A tryptophan near the end of a short helix is the landmark of this site on a PIN domain-containing protein from an unclassified Devosia. Beside it, another helix mixes hydrophobic and acidic side chains.

Target sequence: MIVIDSSVALQWVLPEPDGERSRSYLGAPDTTAPDIILIEVANVLAKKVRADQMTADEAKVALSIVQDGIGRVAESAPLVHRSLELSVQLSHPVYDCVFLACAERHGRLATRDAPFIRRLTERGFGHLLEPTL

Starting 76-residue minibinder: MDIKEIFKKIEKNIHKMSPIERNLIETRFEFLFKKIDQILKEPDGSPEEVDRKIDRVLEWFYQKIMKILEIVEKNQ

Structure prediction before any mutation:
């Protein structure tokens, strides 16, 4: 399975350049994400609505597209203990480490978060990164 | 489902669409094509069951695309 994060899923619904690789995961049956991804996406969309960059109706459609586009959403609650351990070990926010913990169970992490990619590579976790992003 | 009606509505509104609206439409089409392709590459059941799966996906798509087109027309 391939774990995707909000940086990948947001490229499905925001008109950003270089989104082709992220869109390759749209609707793919071998994708997964921890369920907090939906809250993260909703938070980003809500910020855009408050900034008048997107309407509320458009944000609702965008969230629906993200929810429909993920192959299987996993529960985050079973990942919390491991996510805390990783957050301490990597000195990195627990919210990102939930996706890494999900990747430990389900496969490699596909992400566009360059600072996180760098931290993982430096700390010996590069084997958990999907190389095609 | 009348695919010609969908394309007529898109053509009517395409110059009025924001970049966000265009992207949402494109993403729904991309998802549709991937779902149909997945059904056809690994058919499960009889030809009649495969046809019913495709019909359900097309009905779902019609409803989702029409929701976006309503947003486009409302923003006039």
């Amino acid at each position: 399975m391939i774990v995707i994060d909000s940086s990948v899923a947001l490229q499905w619904v925001l008109p950003e350049p270089d989104g082709e690789r992220s869109r390759s995961y749209l609707g793919a049956p071998d994708t997964t994400a921890p369920d907090i991804i939906l809250i993260e996406v909703a938070n980003v969309l809500a910020k855009k609505v408050r900034a008048d960059q997107m309407t509320a109706d458009e944000a609702k459609v965008a969230l629906s597209i993200v929810q429909d586009g993920i192959g299987r959403v996993a529960e985050s609650a079973p990942l919390v203990h491991r996510s805390l351990e990783l957050s301490v070990q990597l000195s990195h926010p627990v919210y990102d480490c939930v996706f890494l913990a999900c990747a430990e169970r389900h496969g490699r992490l596909a992400t566009r978060d360059a600072p996180f990619i760098r931290r993982l590579t430096e700390r010996g976790f590069g084997h958990l990164l999907e190389p095609t992003l | 489902m009348d695919i010609k009606e969908i394309f007529k509505k898109i053509e009517k509104n395409i110059h009025k669409m924001s970049p966000i609206e265009r992207n949402l439409i494109e993403t729904r089409f991309e998802f549709l094509f991937k779902k149909i392709d997945q059904i056809l590459k690994e058919p499960d059941g009889s030809p009649e069951e495969v046809d019913r799966k495709i019909d359900r996906v097309l009905e779902w798509f019609y409803q989702k695309i029409m929701k976006i087109l309503e947003i486009v027309e409302k923003n006039q």

The binder laid its second helix across the site, supported by its third. Each variant was made from the best design so far, called the parent sequence. All structures and outcomes were computed, not measured experimentally.

## Variant 1: I20Y, K34L, Q38S, K74N

The binder's Ile20 touched target Pro15, Met54 and Glu58, its Lys34 and Gln38 hydrogen-bonded to target backbone, and its Lys74 paired with target Asp57. With these changes, the complex was predicted to form far less readily. No reliable pose emerged, perhaps because several polar anchors went at once.

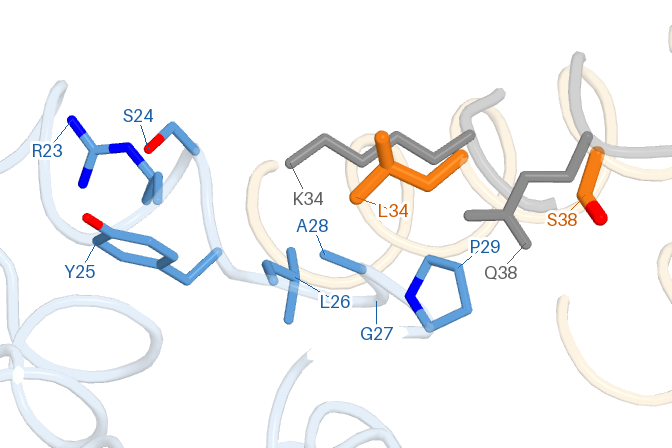
K34L and Q38S laid onto the earlier pose near target Arg23, Leu26 and Gly27, with old side chains gray, new ones orange and target residues blue. These views use one predicted model apiece and draw its polar contacts as dashes; the text counts only contacts that most of the models share.

## Variant 2: N23F, K34R

Binder Asn23 hydrogen-bonded to the backbone of target Trp12 and Val13, and binder Lys34 to that of target Arg23 and Leu26. The variant was predicted to engage far more tightly, and became the parent sequence. The new Phe23 nestled against target Trp12, Val13, Leu14, Pro15 and Arg23, while binder Arg34 bonded to target Ser24's backbone. Covering that largely hydrophobic patch probably helped, though neither change was tested alone.

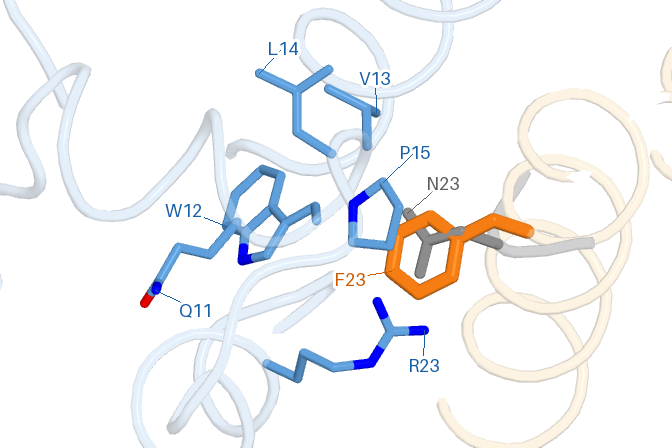
N23F beside target Trp12, Val13, Leu14, Pro15 and Arg23.

## Variant 3: R28L, F31W

Binder Arg28 contacted target Ser64, Ile65 and Asp68, and binder Phe31 lay against target Leu26, Gly27, Asp68 and Gly69. This variant underperformed the parent sequence in predicted binding. The leucine kept only target Ile65 and the tryptophan only target Leu26, suggesting that the pair fitted less well.

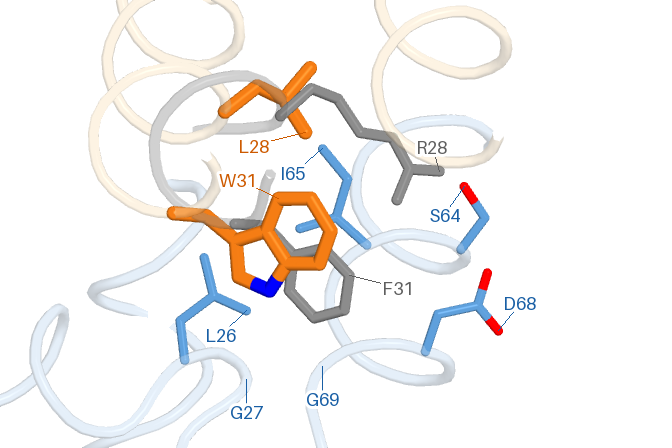
R28L and F31W near target Leu26, Ile65 and Asp68.

## Variant 4: T27H, R28V

Binder Thr27 hydrogen-bonded to target Trp12 and Arg23, while binder Arg28 formed a salt bridge with target Asp68. The altered complex was predicted to form far less readily. It had no dependable pose, possibly because histidine crowded the threonine's niche.

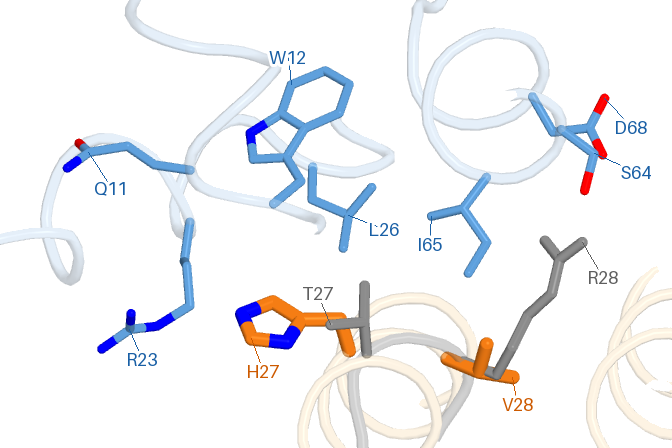
T27H and R28V near target Trp12, Arg23 and Asp68.

## Variant 5: F23H, R34P, K35R, N75D

The binder's Phe23 covered the target's Trp12 patch, its Arg34 held target backbone, and its Lys35 and Asn75 made little contact. Modelled binding was far weaker, with no convincing pose. Proline, which cannot donate a backbone hydrogen bond, may have disrupted the second helix.

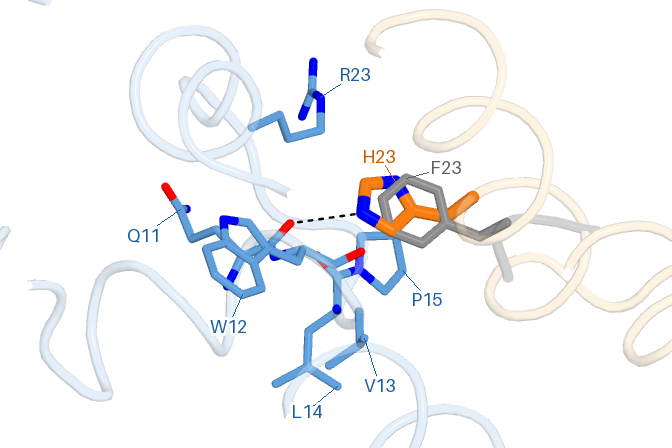
F23H beside target Trp12, Val13 and Pro15.

## Variant 6: E21Q, F23M

Binder Glu21 sat near the like-charged target Glu58, and binder Phe23 on the tryptophan patch. This variant roughly matched the parent sequence in predicted binding and was not kept. The glutamine hydrogen-bonded to target Glu58, while the methionine reached only target Trp12, Val13 and Leu14. Reduced repulsion may have offset reduced packing.

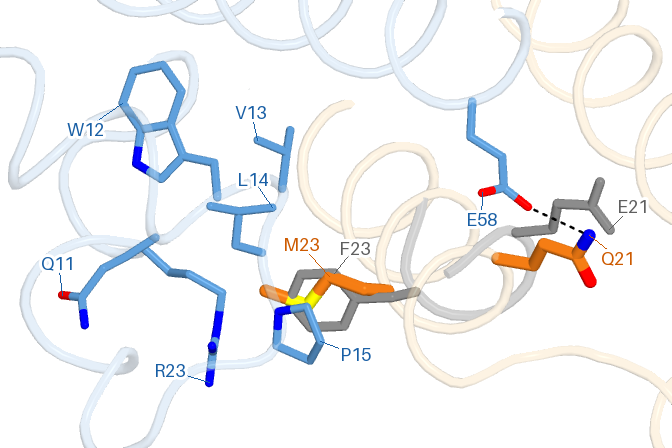
E21Q and F23M with target Trp12, Leu14 and Glu58.

## Variant 7: L24F, F31Y

Binder Leu24 sat among target Val13, Glu58, Val61, Ala62 and Ile65, and binder Phe31 spanned target Leu26 and Asp68. The complex was predicted to form about as readily, so the parent sequence stayed. The new phenylalanine kept the leucine's partners, and the tyrosine lost only target Asp68. Both spots apparently had room to spare.

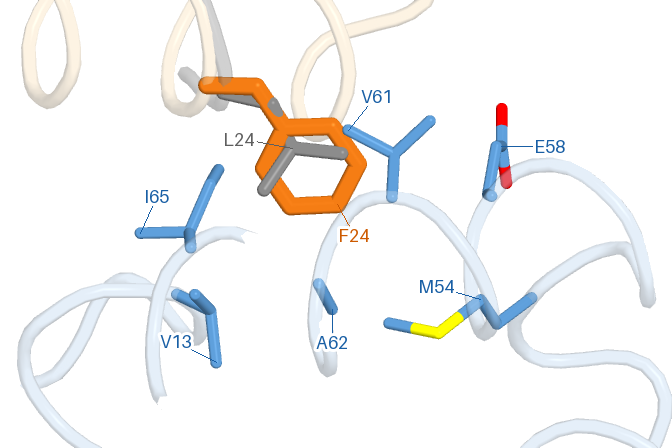
L24F among target Val13, Val61, Ala62 and Ile65.

## Variant 8: I20M, F23M, E26P, K64W

The binder's Ile20 touched target Met54 and Glu58, its Phe23 covered the tryptophan patch, its Glu26 grazed target Arg23, and its Lys64 paired with target Asp68. The variant was predicted to engage far less tightly and could not be reliably placed. A mid-helix proline was a plausible cause.

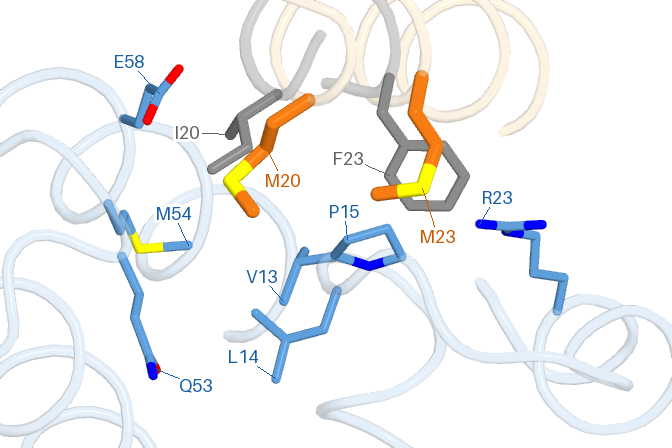
I20M and F23M near target Val13, Pro15 and Met54.

## Variant 9: S18K, E30S

Binder Ser18, in a loop, hydrogen-bonded to target Glu58, and binder Glu30 paired with target Arg23. Predicted binding about equalled that of the parent sequence, which was retained. The lysine gained a salt bridge to target Glu58 as the serine gave one up, perhaps an even trade.

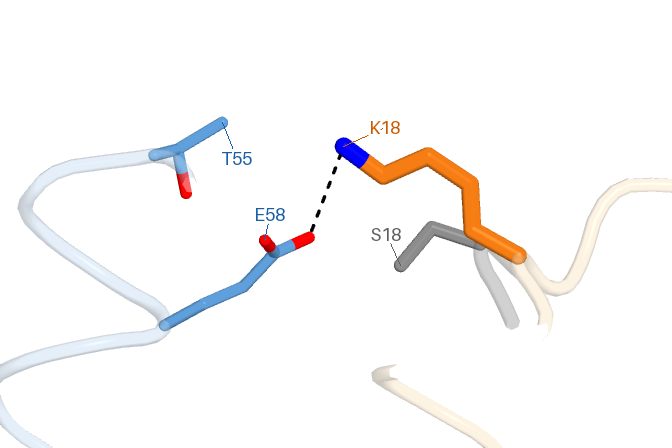
S18K near target Thr55 and Glu58.

## Variant 10: F23L, L24I, R34L, K35P

The binder's Phe23 and Leu24 both touched target Val13, its Arg34 bonded to target Ser24, and its Lys35 brushed target Gly27. The complex was predicted to form far less readily. No trustworthy pose remained, and proline may again have distorted the helix.

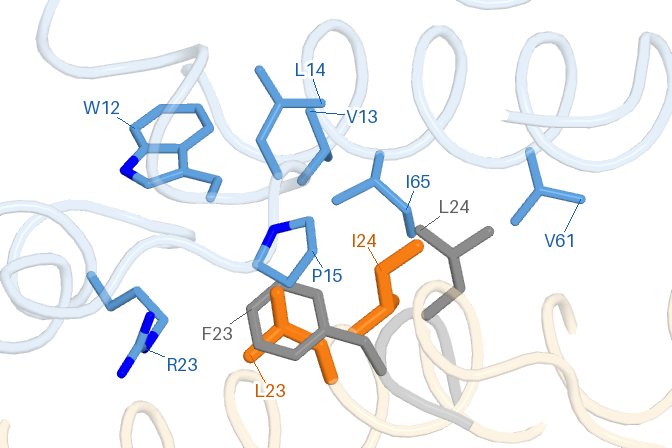
F23L and L24I near target Trp12, Val13 and Ile65.

## Variant 11: S18T, I68K

Binder Ser18 bonded to target Glu58, and binder Ile68, on the third helix, rested on target Val61. The variant was expected to engage less tightly. Threonine preserved the hydrogen bond, but lysine found no stable partner, and binder Arg28 lost its salt bridge. Putting a charge opposite valine was the likelier problem.

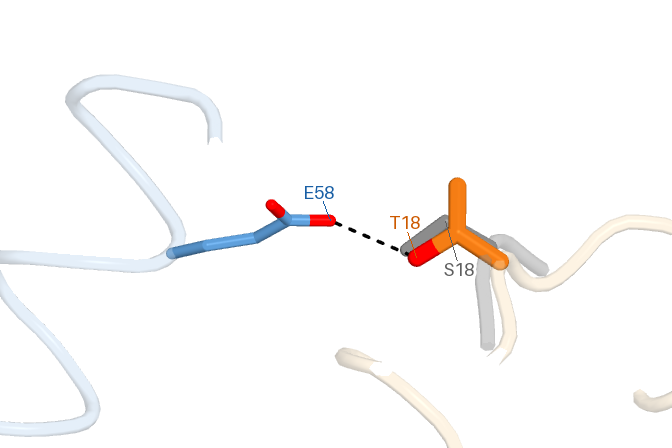
S18T beside target Glu58.

## Variant 12: I20L, E21Y

Binder Ile20 touched target Met54 and, like binder Glu21, target Glu58. This variant roughly matched the parent sequence in modelled binding and was set aside. Both new side chains kept those partners, suggesting a tolerant edge of the interface.

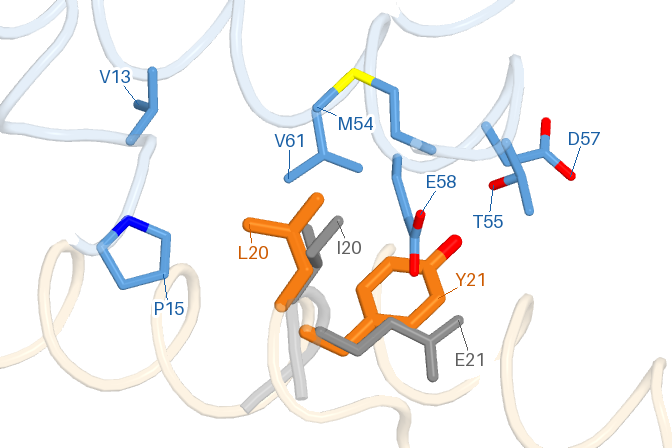
I20L and E21Y near target Met54 and Glu58.

## Variant 13: F23L, F31P, Q38H, I68L

Binder Phe23, Phe31, Gln38 and Ile68 met the target around Trp12, Leu26, Gly27 and Val61, respectively. The complex was predicted to form less readily. Binder Leu23 lost target Arg23, the proline kept only target Leu26, and the histidine lacked glutamine's backbone bond, though binder Leu68 still reached target Val61. Thinner contacts or helix strain could have been responsible.

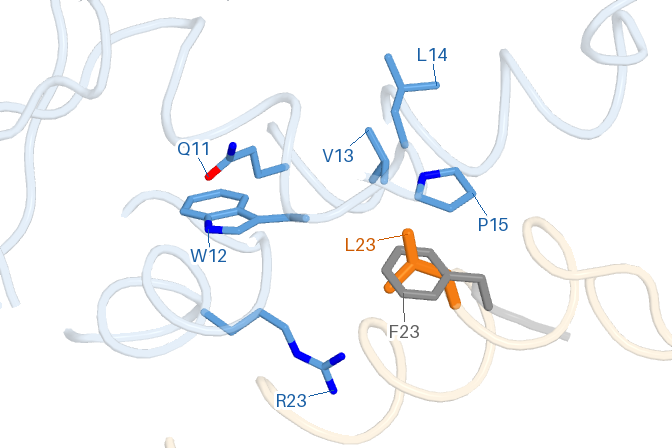
F23L beside target Trp12, Pro15 and Arg23.

## Variant 14: L24Y, R34Y, K35R, Q38D

Binder Leu24 lay between target Val13 and Ile65, while binder Arg34, Lys35 and Gln38 faced the target stretch from Ser24 to Pro29. The variant was predicted to engage far less tightly. Binder Tyr24 gained a hydrogen bond to target Val13, but binder positions 27, 34 and 38 lost their bonds to target backbone, which probably outweighed it.

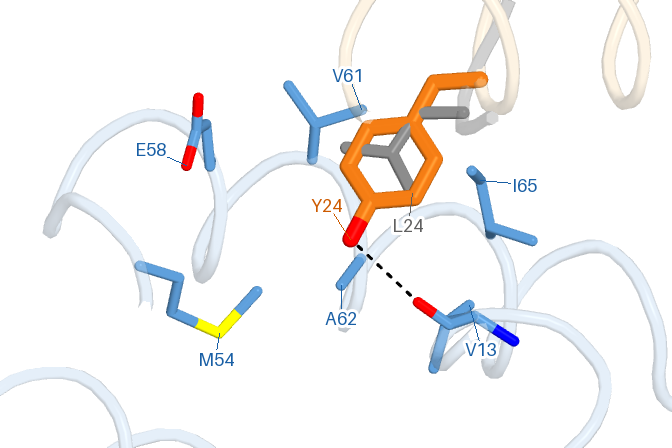
L24Y among target Val13, Val61 and Ile65.

## Variant 15: E21N, L24H, F31L, E59A

Binder Glu21, Leu24 and Phe31 faced target Glu58, Val13 and Leu26, respectively, while binder Glu59 had no lasting contact. This variant outperformed the parent sequence in predicted binding and replaced it. The asparagine hydrogen-bonded to target Glu58, and the histidine to target Val13's backbone while keeping most of the packing. The leucine still touched target Leu26, Asp68 and Gly69, and the alanine stayed unengaged. Exchanging repulsion for hydrogen bonds may explain the joint gain.

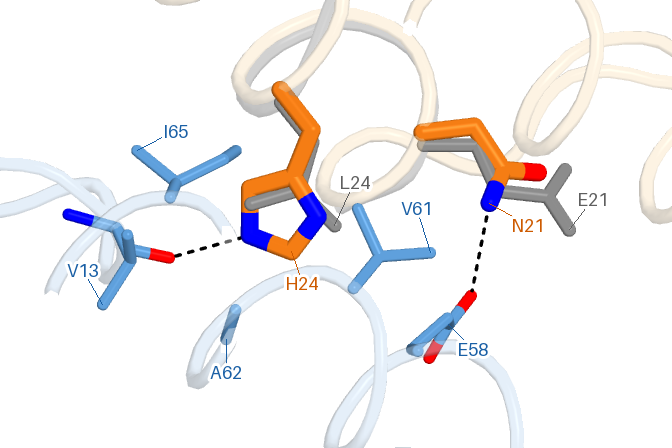
E21N and L24H near target Val13 and Glu58.

## Variant 16: H24L, R28V

Binder His24 bonded to target Val13, and binder Arg28 to target Ser64 and Asp68. The complex was predicted to form about as readily, and neither change was kept. Those polar links vanished, although both replacements touched target Ile65. New hydrogen bonds from binder Trp60 and Lys64 to target Asp68 and Ser64 may have compensated.

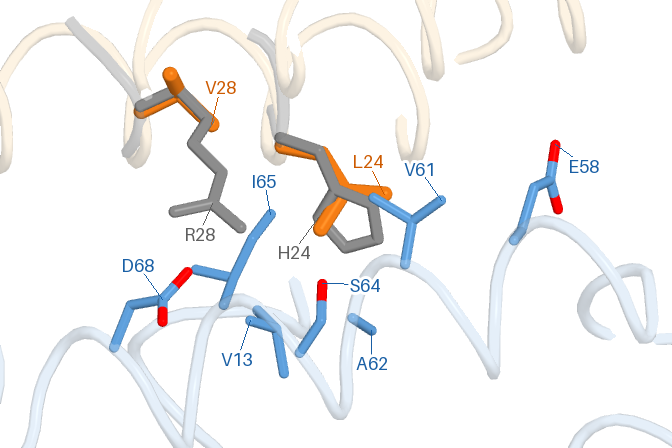
H24L and R28V near target Val13, Ser64 and Asp68.

## Variant 17: K41N, W60F

Binder Lys41 had no consistent target partner, and binder Trp60 leaned on target Asp68. The variant was predicted to engage far less tightly. Neither replacement made stable contact, and binder Lys64 and Ile68 let go of target Asp68 and Val61. The larger ring may have helped seat the third helix.

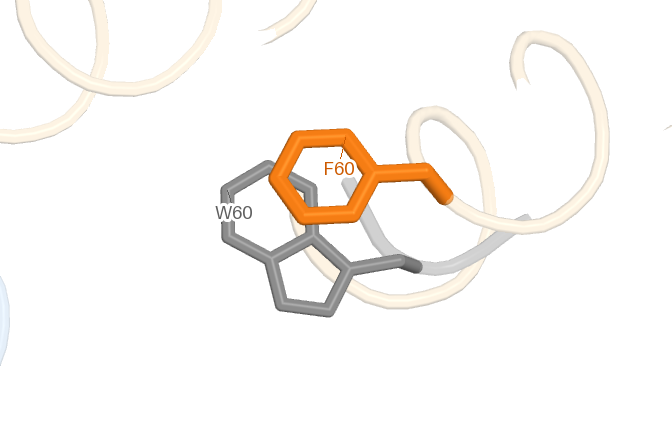
W60F, with the old binder laid onto the new pose and no target residue close enough to draw.

## What this target wants

The best design was variant 15, carrying E21N, N23F, L24H, F31L, K34R and E59A. Its predicted binding was far better than the starting design's, and its interface was confidently modelled.

Final sequence: MDIKEIFKKIEKNIHKMSPINRFHIETRFELLFRKIDQILKEPDGSPEEVDRKIDRVLAWFYQKIMKILEIVEKNQ

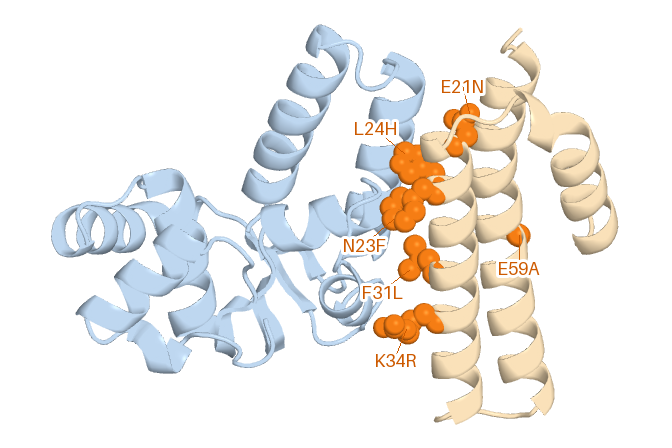
The final complex, with the target pale blue, the binder pale orange and side chains that differ from the start as orange spheres.

The predictions favored a large hydrophobic side chain at binder position 23, covering the target's Trp12 patch, and a neutral hydrogen-bonding one at binder position 21, facing target Glu58. Binder position 24 accepted histidine, leucine or phenylalanine, and position 31 leucine, phenylalanine or tyrosine. Binder Thr27, Arg34 and Gln38 supplied hydrogen bonds to target backbone. On the binder's third helix, the favored arrangement put Trp60 and Lys64 against target Asp68, and a hydrophobic residue at binder position 68 against target Val61.

Because changes always came in groups, these preferences remain inferences. The predictions disfavored proline in the second helix, removing several backbone anchors together, a charge opposite target Val61, and shrinking binder Trp60.